Designing a minibinder for ribonuclease P protein subunit p14

The starting design is a 67-residue minibinder that rests two helices against a largely hydrophobic, helical patch of ribonuclease P protein subunit p14 from Laurasiatheria. Nothing here has been measured: all structures and effects on binding are a model's predictions.

Target sequence: MPAPATTYERIVYKNPSEHHYMKVCLEFQDHGVGLNVAQFKQLLISALKDLFGEVDAALPLDILTYEEKTLSAILRICSSGLVKLWSSLTLLGSYKGKKCAFRVIQVSPFLLALSGNSRELVLD

Starting design: GGDDEEDARRRAKIRRNKRAIREIDARMAAIRAAGDDSDEAEELLELMRQMRRVFVRMIRRLERALQ

Computed backbone of the complex, before any changes:
Amino acid sequence: MPAPATTYERIVYKNPSEHHYMKVCLEFQDHGVGLNVAQFKQLLISALKDLFGEVDAALPLDILTYEEKTLSAILRICSSGLVKLWSSLTLLGSYKGKKCAFRVIQVSPFLLALSGNSRELVLD
Amino acid sequence: GGDDEEDARRRAKIRRNKRAIREIDARMAAIRAAGDDSDEAEELLELMRQMRRVFVRMIRRLERALQ
């Protein structure tokens, strides 16, 4: 029995995703560079500021999980800010004089589509 | 002087933007080659096109400043 495909697509289009989620990691050329979560967030904000200016650096941006040993995170951004964030991370080349780059591992409008890290969002 | 240092930073940024465009083009080609026609794949392609435009505009600005 064929399901009416248009019904499912219309429901999806009526309620477009308000957020996108990005799984990223930060890689340094040199070994042993560490950032805590506050430093990691300031780097993200700084990258946005450098490319798009102060107003866009104020876009709501959340770090949902952070693993300091791997410098990896799941980020949440409003969907209208996704291109700005992704472009800024792509162009970032240094932190405090040390060469580095972000690797964008996965992007999705659904958190559960990302590899296994939703458990890090325990609020209790 | 100072102008030479600024121009060196601009040239490095141009190289970085060009590399980003090559990576975006390769990723879009891989998505098309996989034959994925899902709404998610189409949205990803559009996001990649938007990012590509950001990088192209930045290159044009930097090239003008090097003049």

From the binder's first helix, R16 and N17 lean on target L91. Along its second helix, L44, M48 and M51 gather around target W86, while L47, Q50 and V54 meet target L82, V83 and F52, respectively. Binder F55 lies across target S87, T90 and L91. Each variant is made from the best design so far, called the template, and is compared with it. Mutations carry forward only when a variant becomes the template.

1. Binder M51 rests on target W86, and binder M58 grazes target L51. What follows from M to I at position 51 with M to L at position 58? The modelled interaction gets much weaker. I51 touches target V83 and W86, and L58 settles against target L51, so the contacts offer no clear explanation.

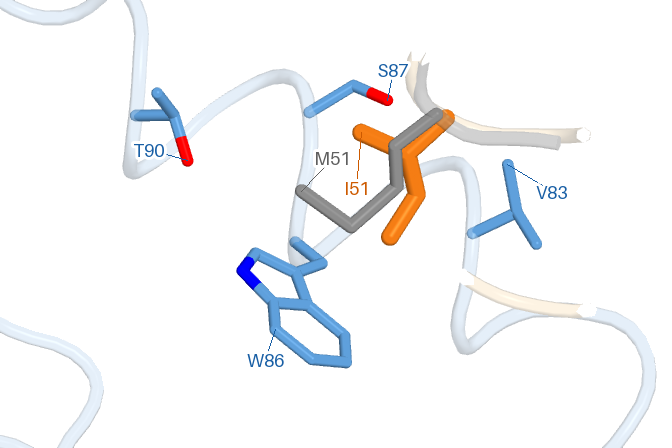
M to I at binder position 51, with the old side chain gray, the new one orange, and target V83, W86, S87 and T90 blue. Only one of the repeated predictions is pictured each time, with dashes for its possible hydrogen bonds; the text follows the consensus of the predictions, so the two can differ.

2. What about A to T at position 20, which skims target T90 and L91, together with F to L at position 55, which covers both and target S87? This is predicted to impair binding severely. The binder can no longer be placed reliably, perhaps because it misses the broad aromatic ring, though either mutation could contribute.

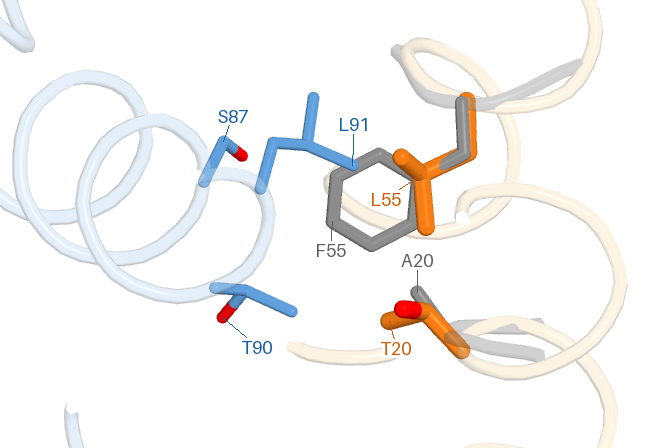
F to L at position 55 and A to T at position 20, overlaid on the template's pose beside target S87, T90 and L91.

3. How does F to Y at position 55 fare, adding a hydroxyl to the ring that lies on target S87, T90 and L91? It is predicted to be deleterious. Y55 hydrogen-bonds to the backbone of target S87 but gives up T90, and binder R16 loses its packing against target L91. In this setting, the new bond may not repay those losses.

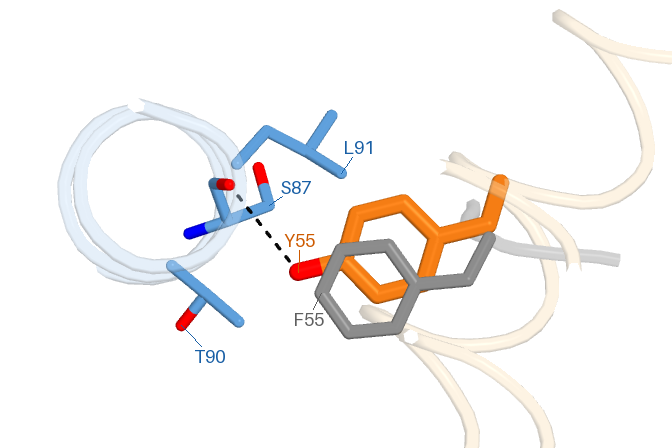
F to Y at position 55, with target S87, T90 and L91.

4. Binder A20 only brushes target T90 and L91, and binder E43 has no lasting partner. Does A to T at position 20 with E to D at position 43 matter? The pair is predicted to be strongly deleterious. Neither residue gains a contact, and binder F55 loses target T90. Both replacements favor helices less than the originals, which may be the cost.

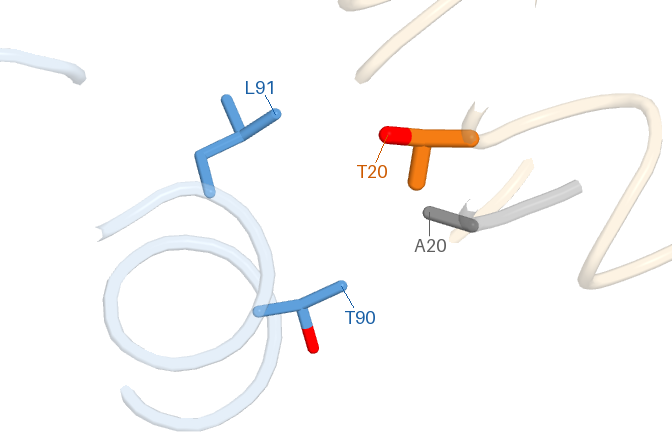
A to T at position 20, near target T90 and L91.

5. What does F to V at position 55 do on its own, where the ring spans target S87, T90 and L91? Predicted binding is greatly impaired. No dependable bound arrangement emerges, suggesting that a small, branched side chain cannot fill the ring's place.

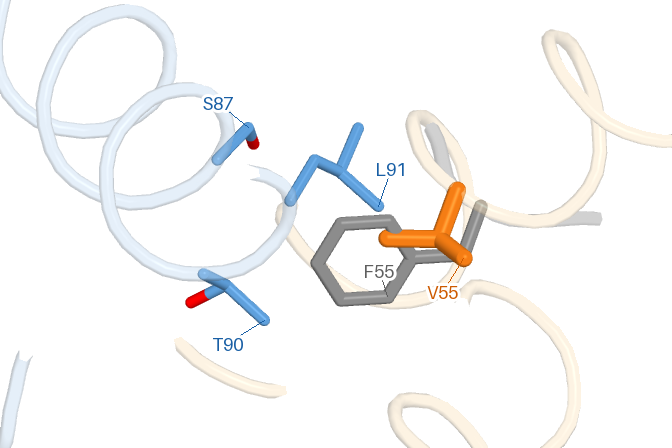
F to V at position 55, beside target S87, T90 and L91.

6. Binder Q50 sits against target V83. What happens when Q to D at position 50 puts a negative charge there? The mutation is predicted to be neutral, and the template stays. Aspartate still reaches target V83, so this contact seems not to need glutamine.

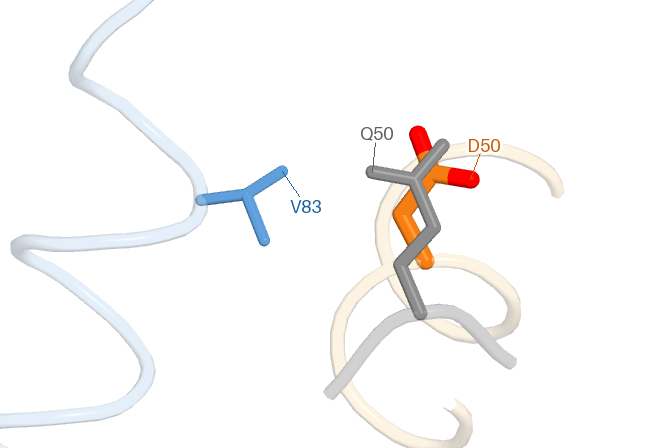
Q to D at binder position 50, next to target V83.

7. Binder D39 makes no consistent contact, whereas F55 meets target S87, T90 and L91. How does D to H at position 39 combine with F to L at position 55? The modelled interaction becomes far weaker. The binder's placement is again uncertain, and since this has now happened twice with leucine at 55, losing the ring is the likely cause.

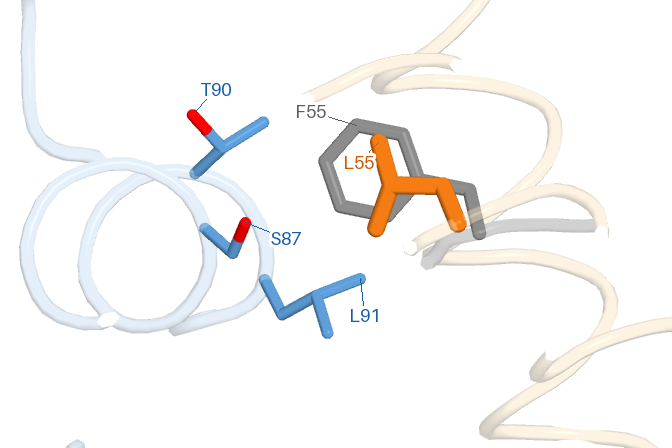
F to L at position 55, with target S87, T90 and L91.

8. What comes of M to F at position 48, where methionine lies against target W86? It is predicted to improve binding, and this variant becomes the template. F48 keeps the same partner, although binder R16 stops packing against target L91. A rigid, flat ring probably fits the tryptophan better than a flexible chain does.

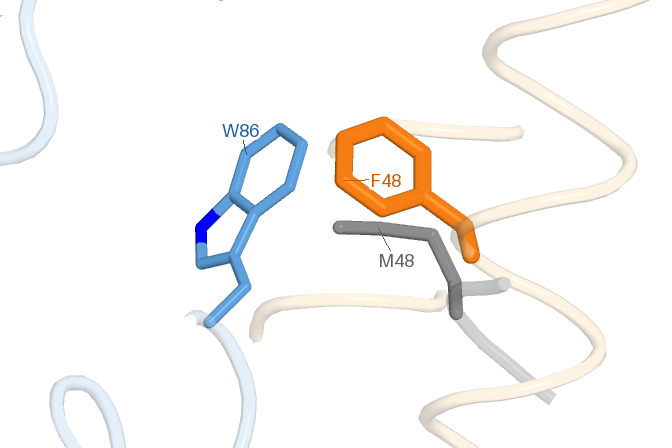
M to F at position 48, beside target W86.

9. Binder N17 touches target L91, and binder L47 touches target L82. What is the effect of N to Y at position 17 with L to T at position 47? The modelled interaction gets stronger, and both mutations enter the template. Y17 spans target L51 and L91, while T47 meets target W86. Binder R16 gains a hydrogen bond to the backbone of target L91, and binder M51 and M58 pick up target V83 and F52, respectively, though F55 loses target T90. Wider hydrophobic coverage may explain the gain, but neither mutation can be credited alone.

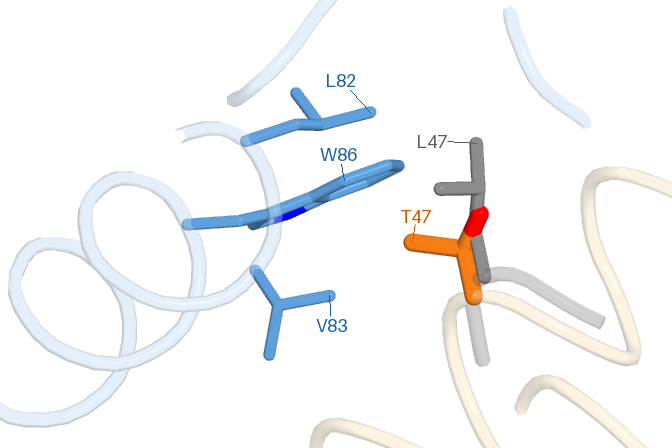
L to T at position 47, with target L82, V83 and W86.

10. With binder Y17 on target L51 and L91, and binder L44 on target W86, how do Y to I at position 17 and L to K at position 44 play out? They are predicted to impair binding. The binder shifts, I17 holds only target L91, and K44 finds no stable partner. Binder T47 and F55 gain target L82 and T90, but M58 loses target F52. The lost hydrophobic packing plausibly outweighs the additions.

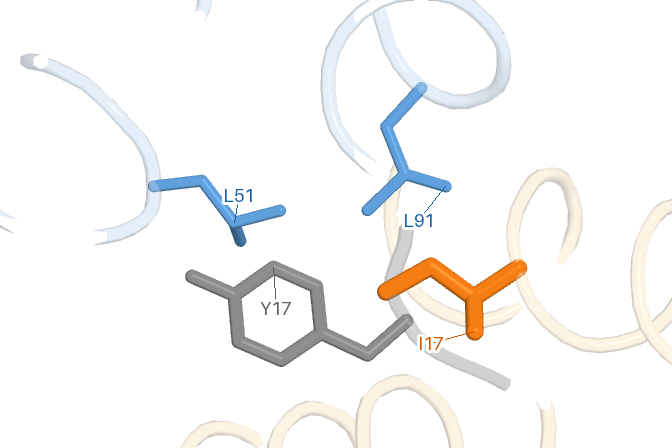
Y to I at position 17, near target L51 and L91.

11. What about D to T at position 39, which has no regular contact, plus M to V at position 51, which lies on target V83 and W86? The predicted effect is strongly deleterious. T39 remains unengaged, V51 keeps both partners and adds target S87, and binder T47 gains target L82. These contacts do not explain the decline; valine may simply suit the helix poorly, or fit less snugly than methionine.

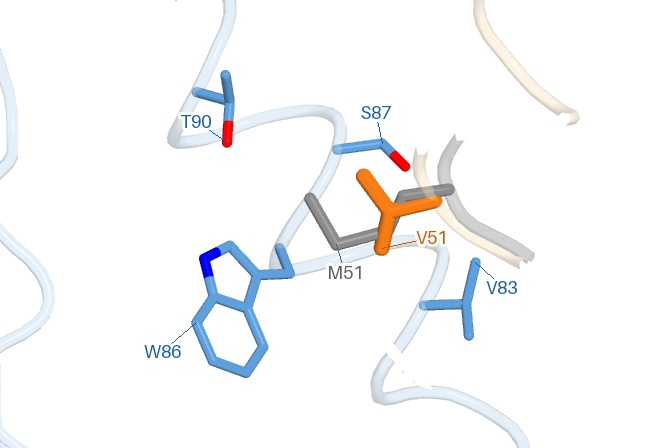
M to V at binder position 51, with target V83, W86, S87 and T90.

12. Binder Y17 bridges target L51 and L91, while A20 lightly touches target T90 and L91. Where do Y to L at position 17 and A to T at position 20 lead? The modelled interaction gets weaker. Both new residues meet target L91 and binder F55 regains target T90, but position 17 loses target L51 and M58 loses target F52. Like isoleucine, leucine may lack the ring's reach.

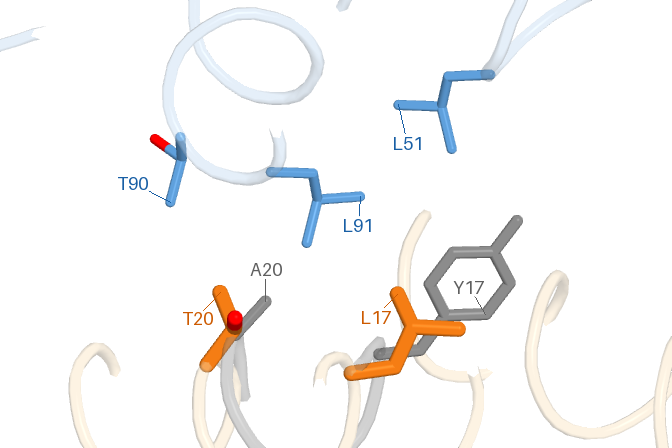
Y to L at position 17 and A to T at position 20, with target L51, T90 and L91.

13. Binder E23 grazes target T90, and F55 now rests on target L51, S87 and L91. What results from E to L at position 23 with F to Y at position 55? The pair is predicted to be beneficial and joins the template. L23 just brushes target T90 and D124. Y55 lies against target S87 and L91 and hydrogen-bonds to the S87 backbone, while binder M51 also gains S87. Tyrosine alone was unfavorable earlier, so the difference may come from L23 or from the mutations adopted since.

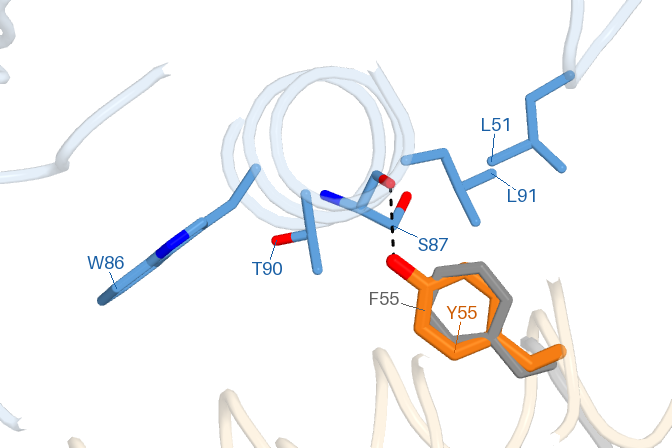
F to Y at position 55, among target L51, W86, S87, T90 and L91.

14. How does the template take Q to E at position 50, which touches target V83, with Y to R at position 55, which engages target S87 and L91? Binding is predicted to be badly impaired. The model cannot settle on a placement for the binder, most likely because a charged, flexible arginine is a poor substitute for a packed ring.

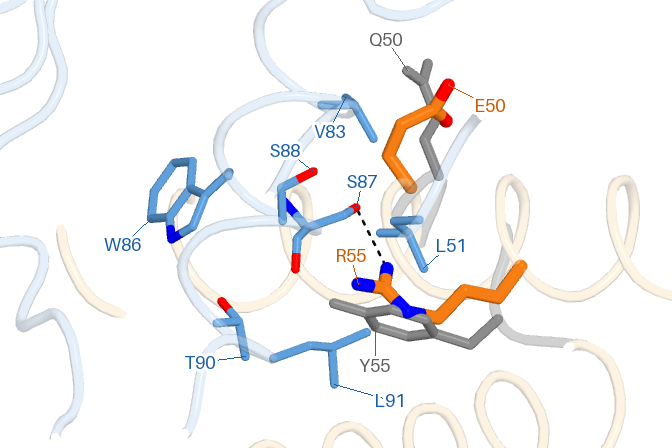
Y to R at position 55 and Q to E at position 50, with target L51, V83, W86, S87, S88, T90 and L91.

15. Binder R16 forms a salt bridge with target D50 and a hydrogen bond to the backbone of target L91, while M58 covers target L51 and F52. What do R to M at position 16 and M to F at position 58 change? The modelled interaction stays about level, so neither is kept. M16 trades the polar bonds for packing against target L91, and F58 retains both partners. Both sites may be tolerant, or opposing effects may cancel.

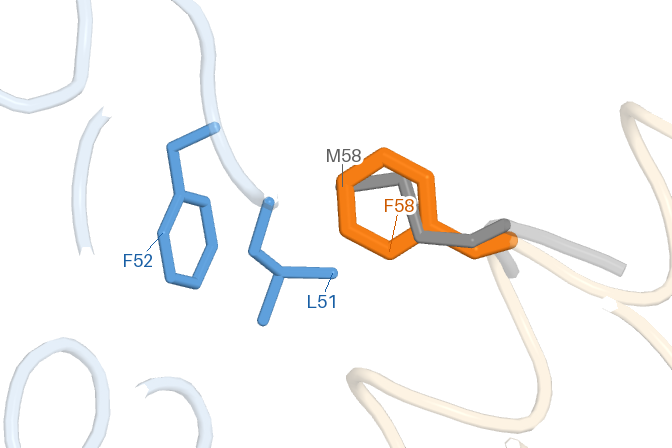
M to F at position 58, beside target L51 and F52.

16. Binder M51 contacts target V83, W86 and S87, and Y55 contacts target S87 and L91. What happens with M to H at position 51 and Y to T at position 55? The modelled interaction weakens sharply. H51 hydrogen-bonds to target S87 and T90 but leaves V83, and T55 hardly reaches target L91. Binder R16 gains target G93, while Y17 and M58 lose target L51 and F52, respectively. New hydrogen bonds apparently cannot replace so much hydrophobic packing.

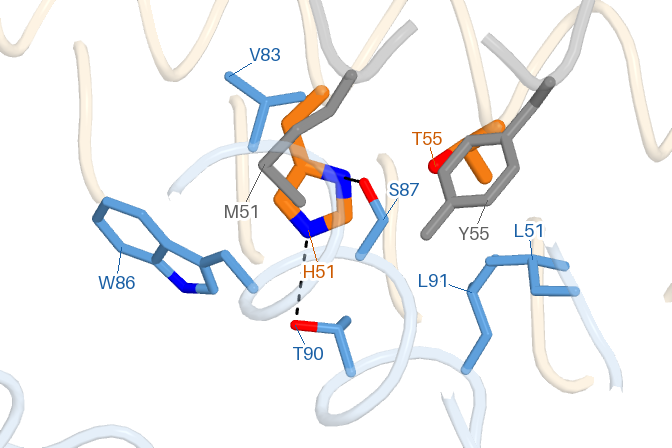
M to H at binder position 51 and Y to T at position 55, with target L51, V83, W86, S87, T90 and L91.

17. What of Y to F at position 17, which spans target L51 and L91, alongside F to R at position 48, which rests on target W86? The combination is predicted to be highly deleterious. Both keep their partners, R48 adds a salt bridge to target D124 and a hydrogen bond to the backbone of target L123, and binder R27 gains contact with D124. Since F17 preserves its packing, the likelier cause is exchanging the ring at 48 for a charge.

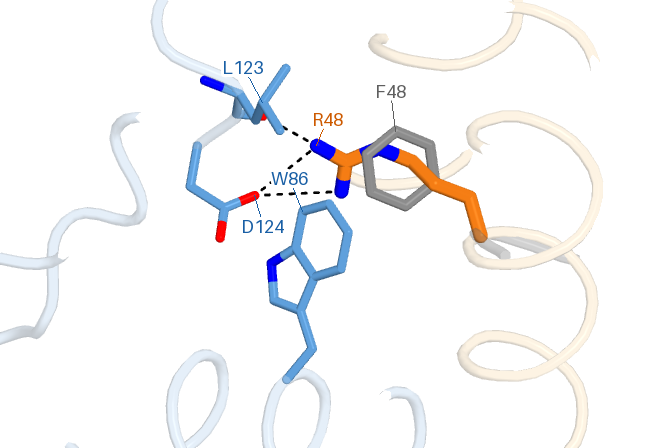
F to R at position 48, with target W86, L123 and D124.

18. What does Q to E at position 50 do alone, where glutamine touches target V83? It is predicted to be neutral, leaving the template unchanged. Glutamate keeps the contact, which points to arginine at 55 as the problem in variant 14.

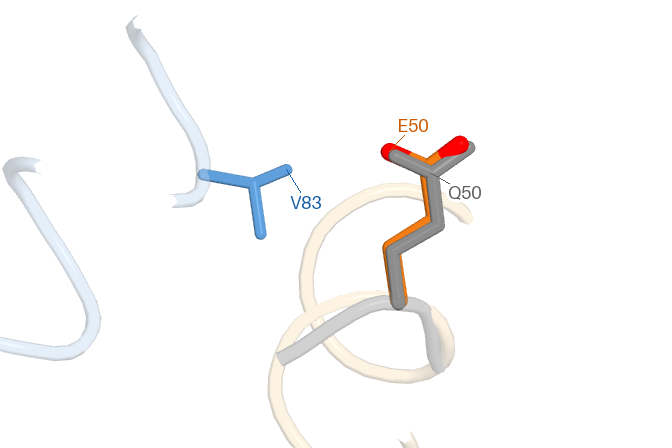
Q to E at binder position 50, next to target V83.

The best design overall is variant 13, which is predicted to bind far better than the start. It carries N to Y at position 17, E to L at 23, L to T at 47, M to F at 48 and F to Y at 55.

Final design: GGDDEEDARRRAKIRRYKRAIRLIDARMAAIRAAGDDSDEAEELLETFRQMRRVYVRMIRRLERALQ

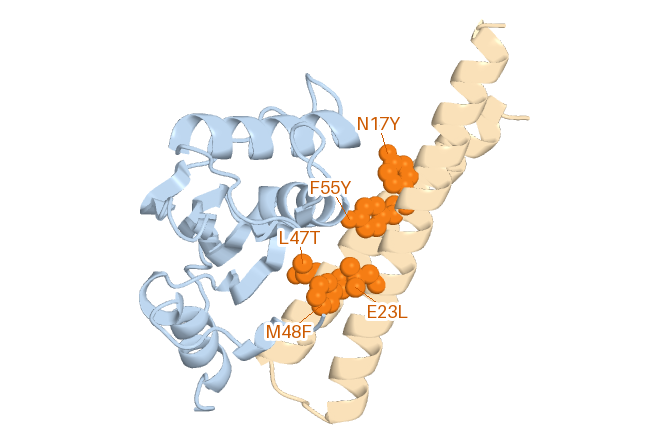
The whole final complex, with the target pale blue, the binder pale orange and side chains that differ from the start as orange spheres.

The predictions favor a binder that covers this patch with aromatic rings and other hydrophobic side chains. Binder position 55 needs a ring over target S87 and L91, with the choice of phenylalanine or tyrosine apparently depending on the rest of the design. Phenylalanine at 48, against target W86, is the only predicted gain traced to a single mutation. Tyrosine at 17, across target L51 and L91, and methionine at 51, over target V83, W86 and S87, are also favored, although that evidence comes from paired mutations.

Around this core, binder L44 and T47 flank target W86, V54 and M58 cover target F52, and R16 and R27 form salt bridges with target D50 and D124. Binder position 50 accepts glutamine, aspartate or glutamate. The predictions argue against non-aromatic residues at 55 and, less directly, against isoleucine, valine or histidine at 51, aliphatic residues at 17, threonine at 20 and arginine at 48. Above all, they disfavor giving up core packing in exchange for extra hydrogen bonds or salt bridges.